Researcher: The target is a DUF2190 family protein from unclassified Caudoviricetes.

Target sequence: MARVKVSDGKSVKVIADKDYMDGDFAFVSGFHGFVIGDTPSGDPLVINIEQSEFEFKLADVVTGDVIYFADGALTKDSDAEGAVPVLRASTDSDADDIAWGILLPQSV

Starting minibinder: DIYELLKHFTVEELIDRMIRFVNVVLEKMDVSPEDRARLYDILRRLYYLKANPSPESQEKLIPIYNEKRILMYKVVRDDRRRRARQ

Modeller: Every structure and effect on binding here is a computed estimate, plausible but unmeasured.

Researcher: Evaluate D1A with K28F on the starting binder: better, worse or equivalent?

Modeller: A worse binder, by prediction. In the binder's second helix, Lys28 forms a salt bridge with target Asp19, whereas phenylalanine finds no lasting partner. Binder position 1 only grazes target Ile36 either way. The lost bridge is the likelier cause, though the substitutions aren't separated. The starting design remains the parent.

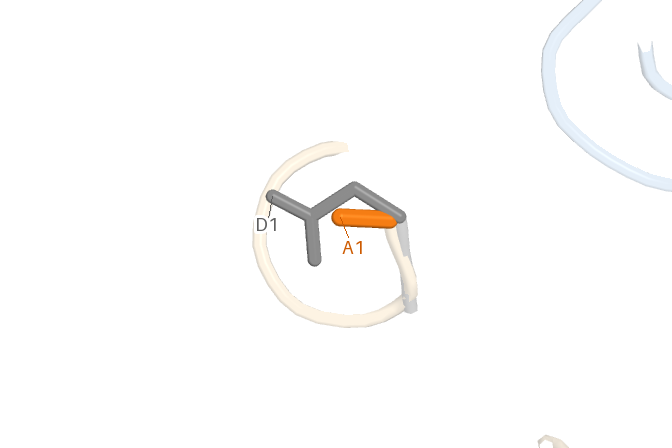
D1A, with no target residue near enough to draw; close-ups show the old side chain in gray, the new in orange and target residues in blue. In every panel, a dashed line is a polar contact in that particular model; some don't hold up in repeat predictions, and the text doesn't count them.

Researcher: Should I expect L5G with R69Y to boost binding?

Modeller: No, expect a steep decline. Leu5, in the binder's first helix, rests against target Ile36 and Val46, and glycine all but abandons that hydrophobic patch. In the fourth helix, binder Arg69 gives up its salt bridge with target Asp22, and the tyrosine lies against target Met21. The binder also shifts, and its Glu4 loses target Ser11.

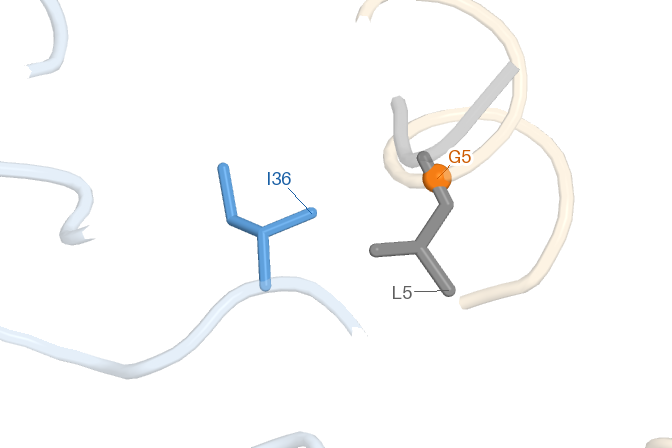
L5G beside target Ile36, with the old binder overlaid on the new pose.

Researcher: Does L5D with F9Y cost us anything in binding?

Modeller: Yes, a great deal of predicted binding is lost. Aspartate at binder position 5 forfeits the hydrophobic packing and sits near target Asp22, which probably repels it. In the binder's loop, Phe9 touches target Lys13, Pro44 and Val46, while tyrosine keeps only Val46. Binder Glu4 again parts from target Ser11.

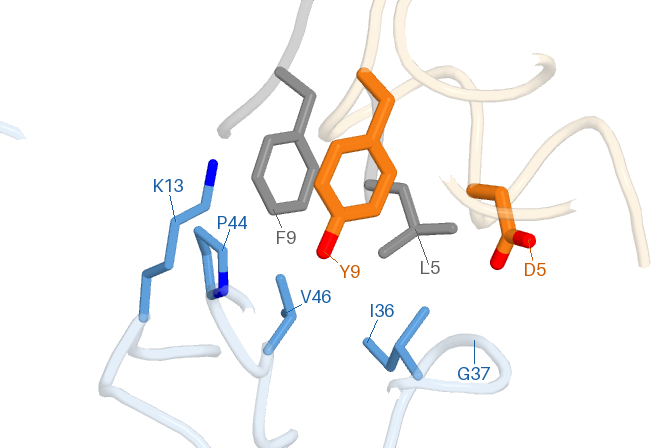
F9Y and L5D with target Lys13, Ile36, Pro44 and Val46.

Researcher: I'm worried R20H with F21Y might wreck binding. Should I be?

Modeller: Yes, binding is predicted to worsen. Both sit in the binder's second helix. Histidine replaces Arg20's salt bridge to target Asp43 with a hydrogen bond. Tyrosine keeps Phe21's contacts with target Asp38, Thr39 and Pro40 but loses target Met21, and binder Met72 comes away from Asp38. This design alone can't apportion the blame.

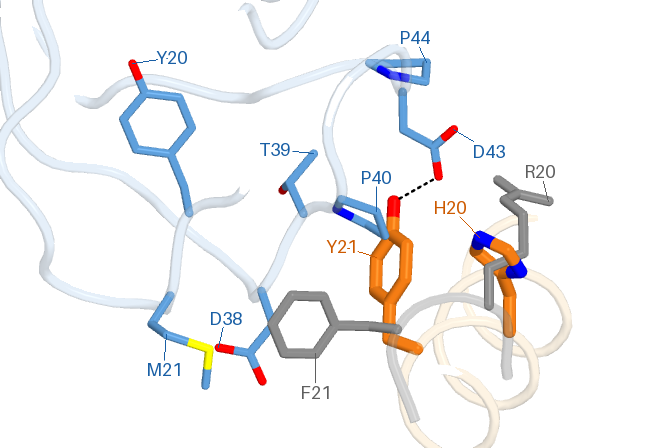
F21Y and R20H with target Met21, Asp38, Thr39, Pro40 and Asp43.

Researcher: Will the target be bound less tightly after R20E and R80S?

Modeller: No, about equally tightly in the model. The binder's new Glu20 leans on target Pro40 and puts a like charge beside target Asp43, where there was a salt bridge. Binder Arg80 only skims target Asp24, so serine gives up little. The contacts don't explain why the charge reversal is tolerated, but that bridge appears dispensable. The parent stays.

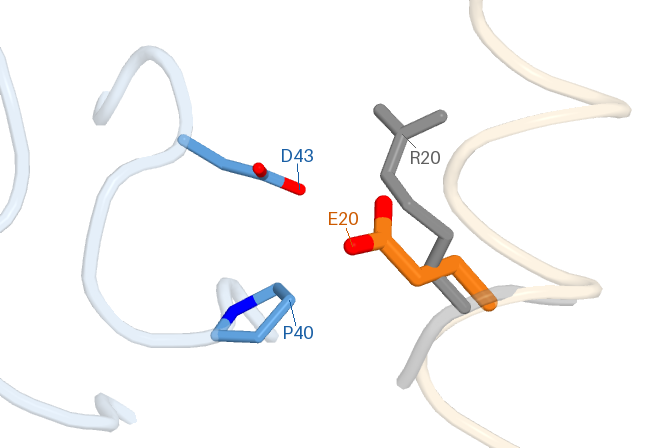
R20E with target Pro40 and Asp43.

Researcher: Does M72I with Y73K make this a weaker binder?

Modeller: No, a stronger one is predicted. In the binder's fourth helix, Lys73 keeps the tyrosine's hydrogen bond to the backbone of target Asp22 and adds packing against target Met21, which binder Phe21 releases. Binder Ile72 only brushes Met21 and target Asp38, where methionine sat against Asp38. A positive side chain plausibly suits this acidic surface, but neither substitution can be credited alone. This design becomes the parent.

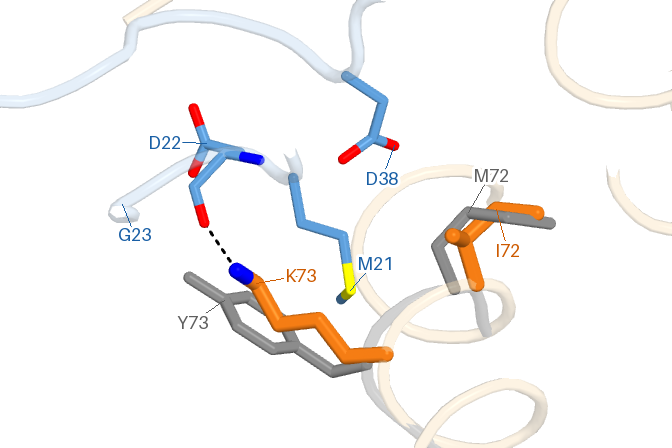
Y73K and M72I with target Met21, Asp22 and Asp38.

Researcher: How does E4P compare: better, worse or equivalent?

Modeller: It is computed to bind worse. Glu4, in the binder's first helix, hydrogen-bonds to target Ser11 and lies against it and target Ile36. Proline retains only Ile36. Losing Ser11 seems to outweigh any relief from removing a negative charge near target Asp8.

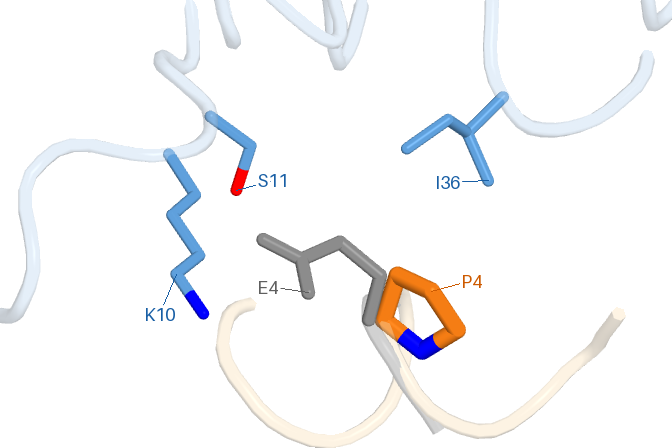
E4P with target Lys10, Ser11 and Ile36.

Researcher: Is L5D with K73H likely to boost binding?

Modeller: No, a decline is expected. The binder's Asp5 makes only glancing contact with target Ile36 and Gly37, and its Glu4 loses target Ser11. Binder His73 lacks the lysine's backbone hydrogen bond to target Asp22 and hardly reaches target Met21. A new salt bridge from binder Arg17 to target Asp43 apparently can't compensate.

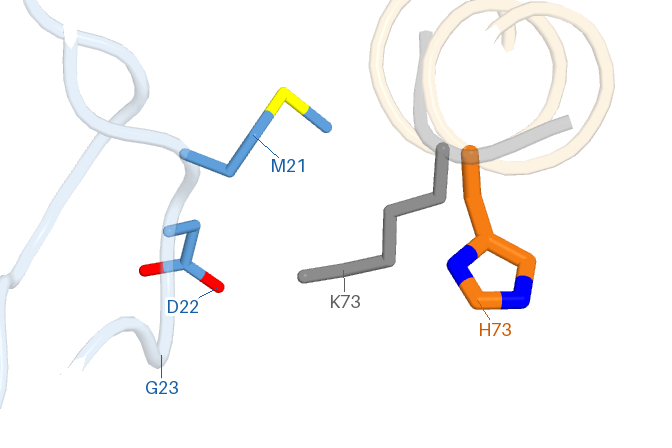
K73H with target Met21, Asp22 and Gly23.

Researcher: Does F21Y on its own cost any binding?

Modeller: No cost; predicted binding holds. The binder's ring still covers target Asp38, Thr39 and Pro40, and now also meets target Tyr20 and hydrogen-bonds to its backbone. Those additions bring no clear gain, perhaps because the hydroxyl must shed water to make the bond. The parent keeps Phe21.

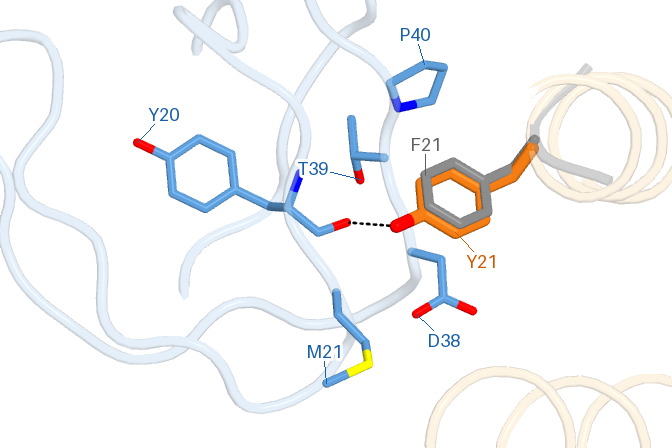
F21Y with target Tyr20, Asp38, Thr39 and Pro40.

Researcher: Should I worry that R20Y might spoil binding?

Modeller: Yes, binding is predicted to worsen sharply. The binder trades its salt bridge with target Asp43 for a ring against target Pro40. Elsewhere, binder Phe21 loses target Thr39, binder Lys28 loses target Asp19, and binder Lys73 loses target Met21. Since glutamate is tolerated here in an earlier design, I suspect the bulky ring disturbs the fit more than the missing bridge does.

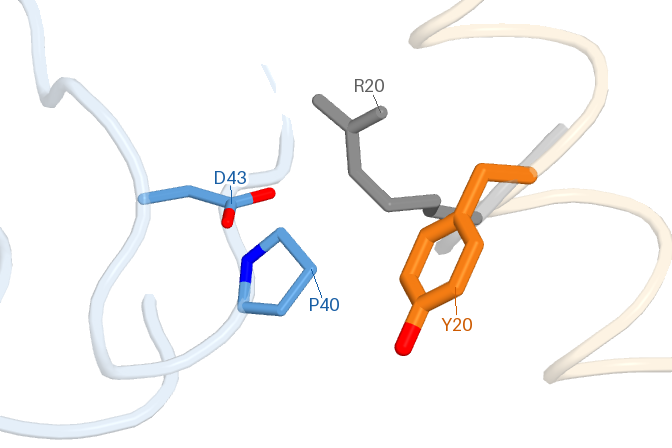
R20Y with target Pro40 and Asp43.

Researcher: Will the target be held less tightly with L5I and K28R?

Modeller: Yes, less tightly, as modelled. Binder Ile5 still touches target Ile36 and Val46, and binder Arg28 still pairs with target Asp19, so the contacts don't account for the drop. Isoleucine's branching near the backbone may suit the helix less well, but either substitution could be responsible.

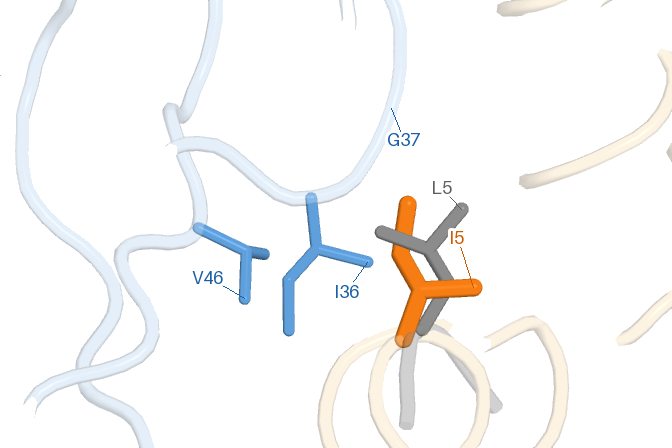
L5I with target Ile36, Gly37 and Val46.

Researcher: Do F9L and F21Y together weaken binding?

Modeller: No, they are predicted to strengthen it. Binder Leu9 keeps target Pro44 while giving up the phenylalanine's contacts with target Lys13 and Val46, and binder Tyr21 adds target Tyr20. Binder His8 now nestles against target Serine 11, and binder Arg17 gains a hydrogen bond to the backbone of target Ile36. F21Y alone is neutral on this parent, which points to F9L, by itself or with the tyrosine. The smaller side chain may let its neighbours settle. Both carry forward in the new parent.

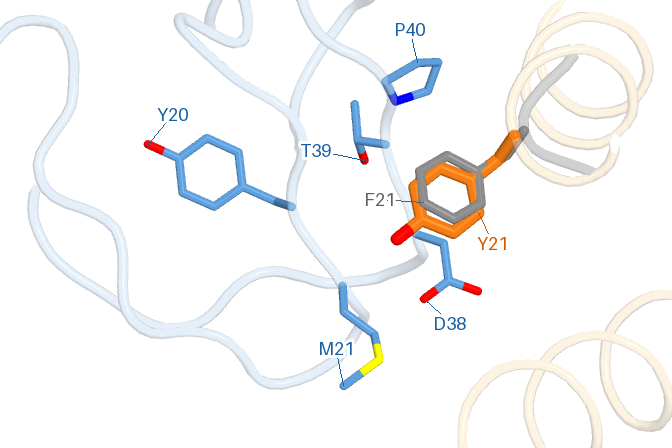
F21Y with target Tyr20, Met21, Asp38, Thr39 and Pro40.

Researcher: Evaluate D1P with K68E: better, worse or equivalent?

Modeller: Equivalent, by prediction. Binder position 1 stays at the fringe of target Ile36. In the fourth helix, binder Lys68 forms a salt bridge with target Asp38, and glutamate puts a like charge there instead. That bridge seems to contribute little, though small rearrangements around binder Tyr21 and Lys73 could mask a cost. The parent is unchanged.

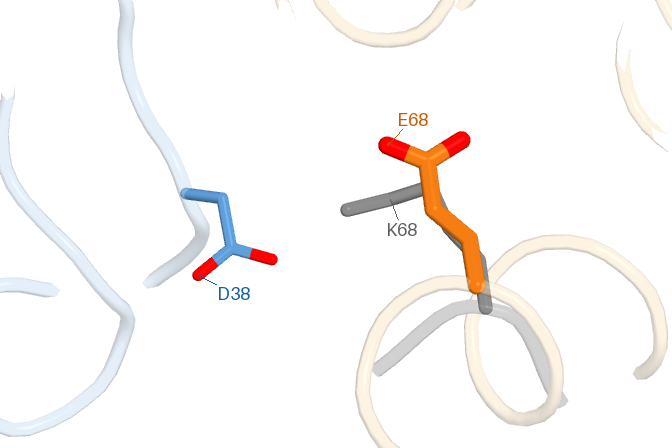
K68E with target Asp38.

Researcher: Should I expect a boost from E4H with K73S?

Modeller: No, expect a large decline in binding. Binder His4 touches target Ile36 but lacks the glutamate's hydrogen bond to target Ser11. In this parent, Lys73 holds target Asp22 through packing, a salt bridge and a backbone hydrogen bond. The short serine loses them all and just grazes target Met21. Both losses may matter.

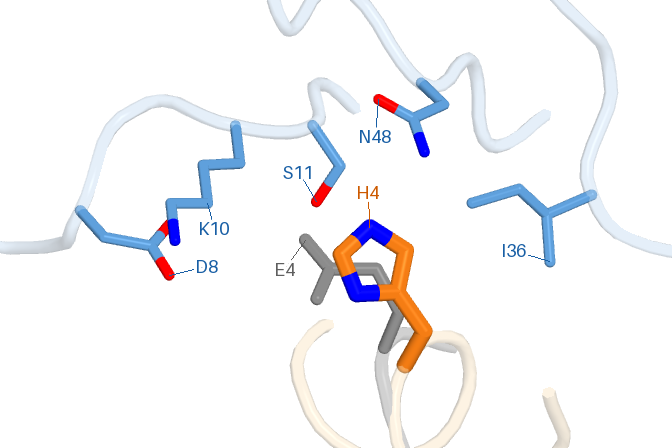
E4H with target Asp8, Ser11 and Ile36.

Researcher: Is there a cost in binding from D1I with K68N?

Modeller: No, modelled binding holds. Binder Ile1 scarcely reaches target Ile36, like the aspartate before it, and binder Asn68 has no steady partner. This again suggests that the lysine's salt bridge with target Asp38 is optional. Neither substitution is kept.

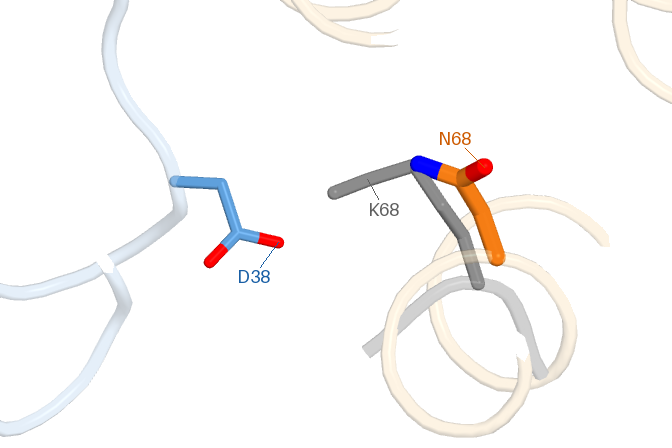
K68N with target Asp38.

Researcher: I'm worried about binding after L5F with R69K. Should I be?

Modeller: Yes, it is predicted to be far worse. Binder Phe5 keeps target Ile36 and Val46 and adds Gly37. Binder Arg69 rests on target Asp22, which lysine only brushes, and binder Lys73 loses its hydrogen bond to that residue's backbone. The ring may be too large for the leucine's place, or the arginine may steady the fourth helix against the target.

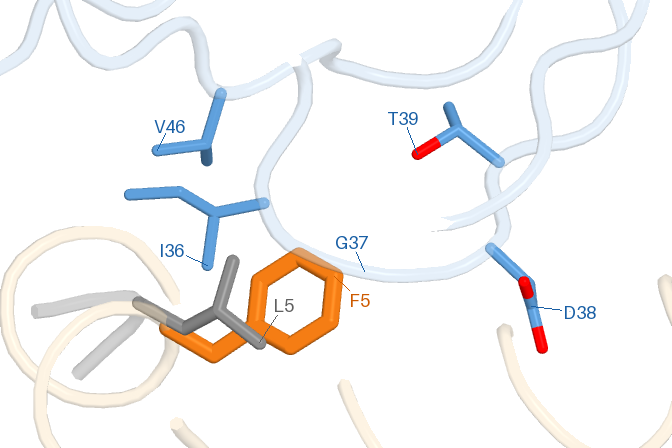
L5F with target Ile36, Gly37 and Val46.

Researcher: Will E4Y leave the target less tightly bound?

Modeller: Yes, much less tightly in the prediction. Binder Tyr4 still lies against target Ser11 and Ile36, but hydrogen-bonds to target Glu50 instead of Ser11. Binder Lys73 also loses its backbone hydrogen bond to target Asp22. Every replacement tried for Glu4 drops the Ser11 bond, which suggests packing alone can't stand in for it.

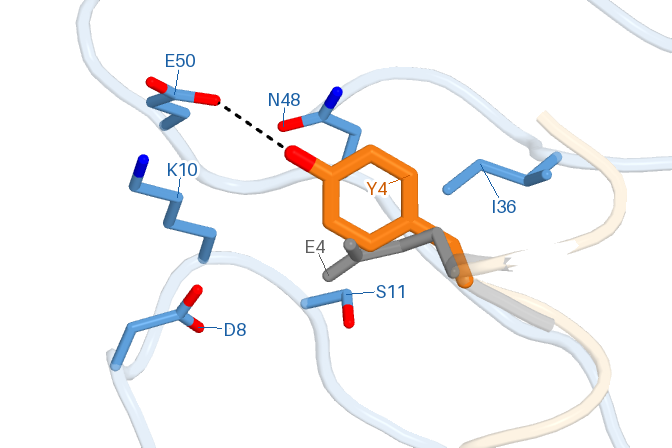
E4Y with target Ser11, Ile36 and Glu50.

Researcher: Would R17I give us a weaker binder?

Modeller: No, a stronger one, as computed. Arg17, in the binder's second helix, hydrogen-bonds to target Thr39 and the backbones of target Ile36 and Pro44. Isoleucine gives those up and fits against target Asp43 and Pro44, while binder Tyr21 gains a hydrogen bond to the backbone of target Tyr20. A compact hydrophobic residue may be cheaper to bury here than a flexible, charged one. This becomes the parent.

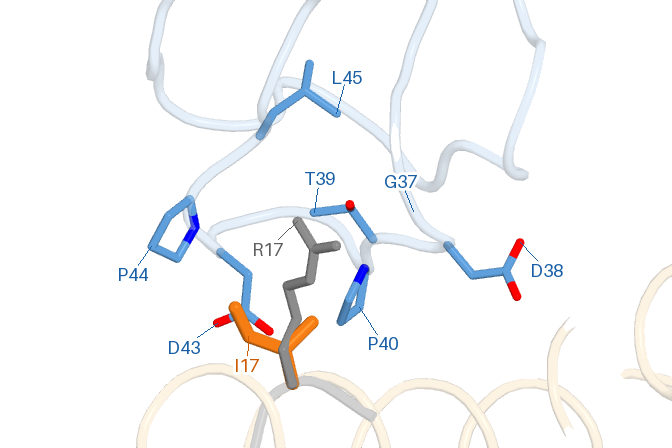
R17I with target Thr39, Asp43 and Pro44.

Researcher: And V24L: a better binder, a worse one or equivalent?

Modeller: Predicted to be equivalent. Val24, in the binder's second helix, hardly reaches target Asp19 and Pro40. The longer leucine does settle against Asp19, but a hydrophobic contact with a charged residue probably offers little. The parent keeps valine.

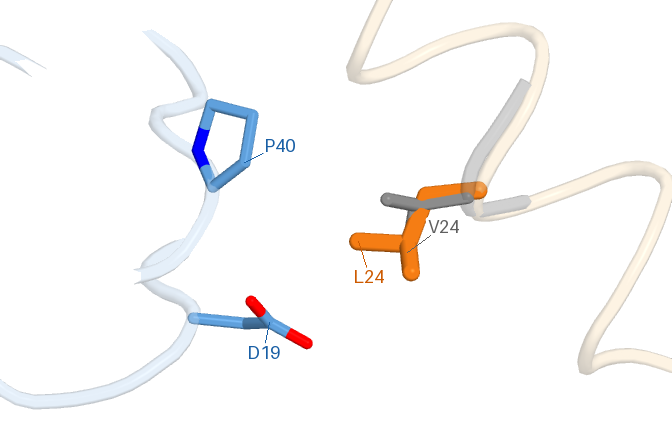
V24L with target Asp19 and Pro40.

Researcher: Which design is best overall?

Modeller: The one carrying F9L, R17I, F21Y, M72I and Y73K. It is predicted to bind far better than the start, with a confidently modelled interface.

Final sequence: DIYELLKHLTVEELIDIMIRYVNVVLEKMDVSPEDRARLYDILRRLYYLKANPSPESQEKLIPIYNEKRILIKKVVRDDRRRRARQ

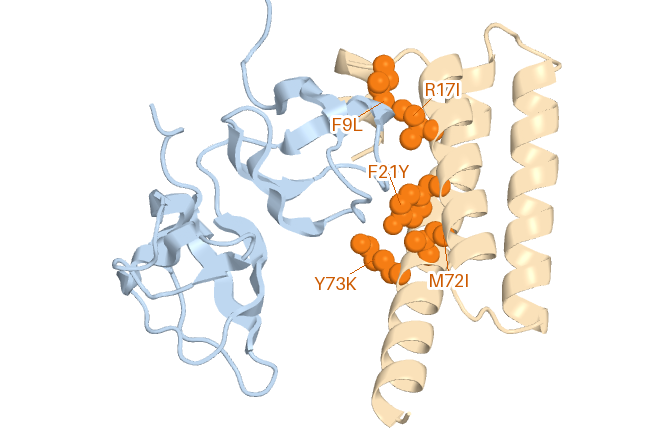
The whole final complex, with the target in pale blue, the binder in pale orange and side chains that differ from the start as orange spheres.

Researcher: What does this target want from a binder?

Modeller: In the binder's first helix, the predictions favor Glu4 hydrogen-bonded to target Ser11 and Leu5 on target Ile36 and Val46. Every design replacing either fares worse, although Leu5 is never changed alone. Binder Lys7 pairs with target Asp8, and binder His8 lies along the target strand from Ser11 to Lys13, but neither is varied.

Around target Pro44, they favor medium-sized aliphatic side chains, the binder's Leu9 and Ile17. An aromatic ring at binder position 21 covers target Asp38 to Pro40. At target Met21 and Asp22, the favored arrangement has the binder's long, positive Arg69 and Lys73 beside its hydrophobic Ile72 and Val76. Binder Lys28, opposite target Asp19, also looks worth keeping, on evidence from paired substitutions.

The predictions argue against rings at binder positions 4 and 20, and more tentatively against glycine, aspartate or extra bulk at 5 and serine or histidine at 73. Binder positions 1, 24, 68 and 80 appear more forgiving. Extra polar contacts are no guarantee of improvement: some salt bridges seem dispensable, and at position 17 trading hydrogen bonds for hydrophobic packing improves predicted binding.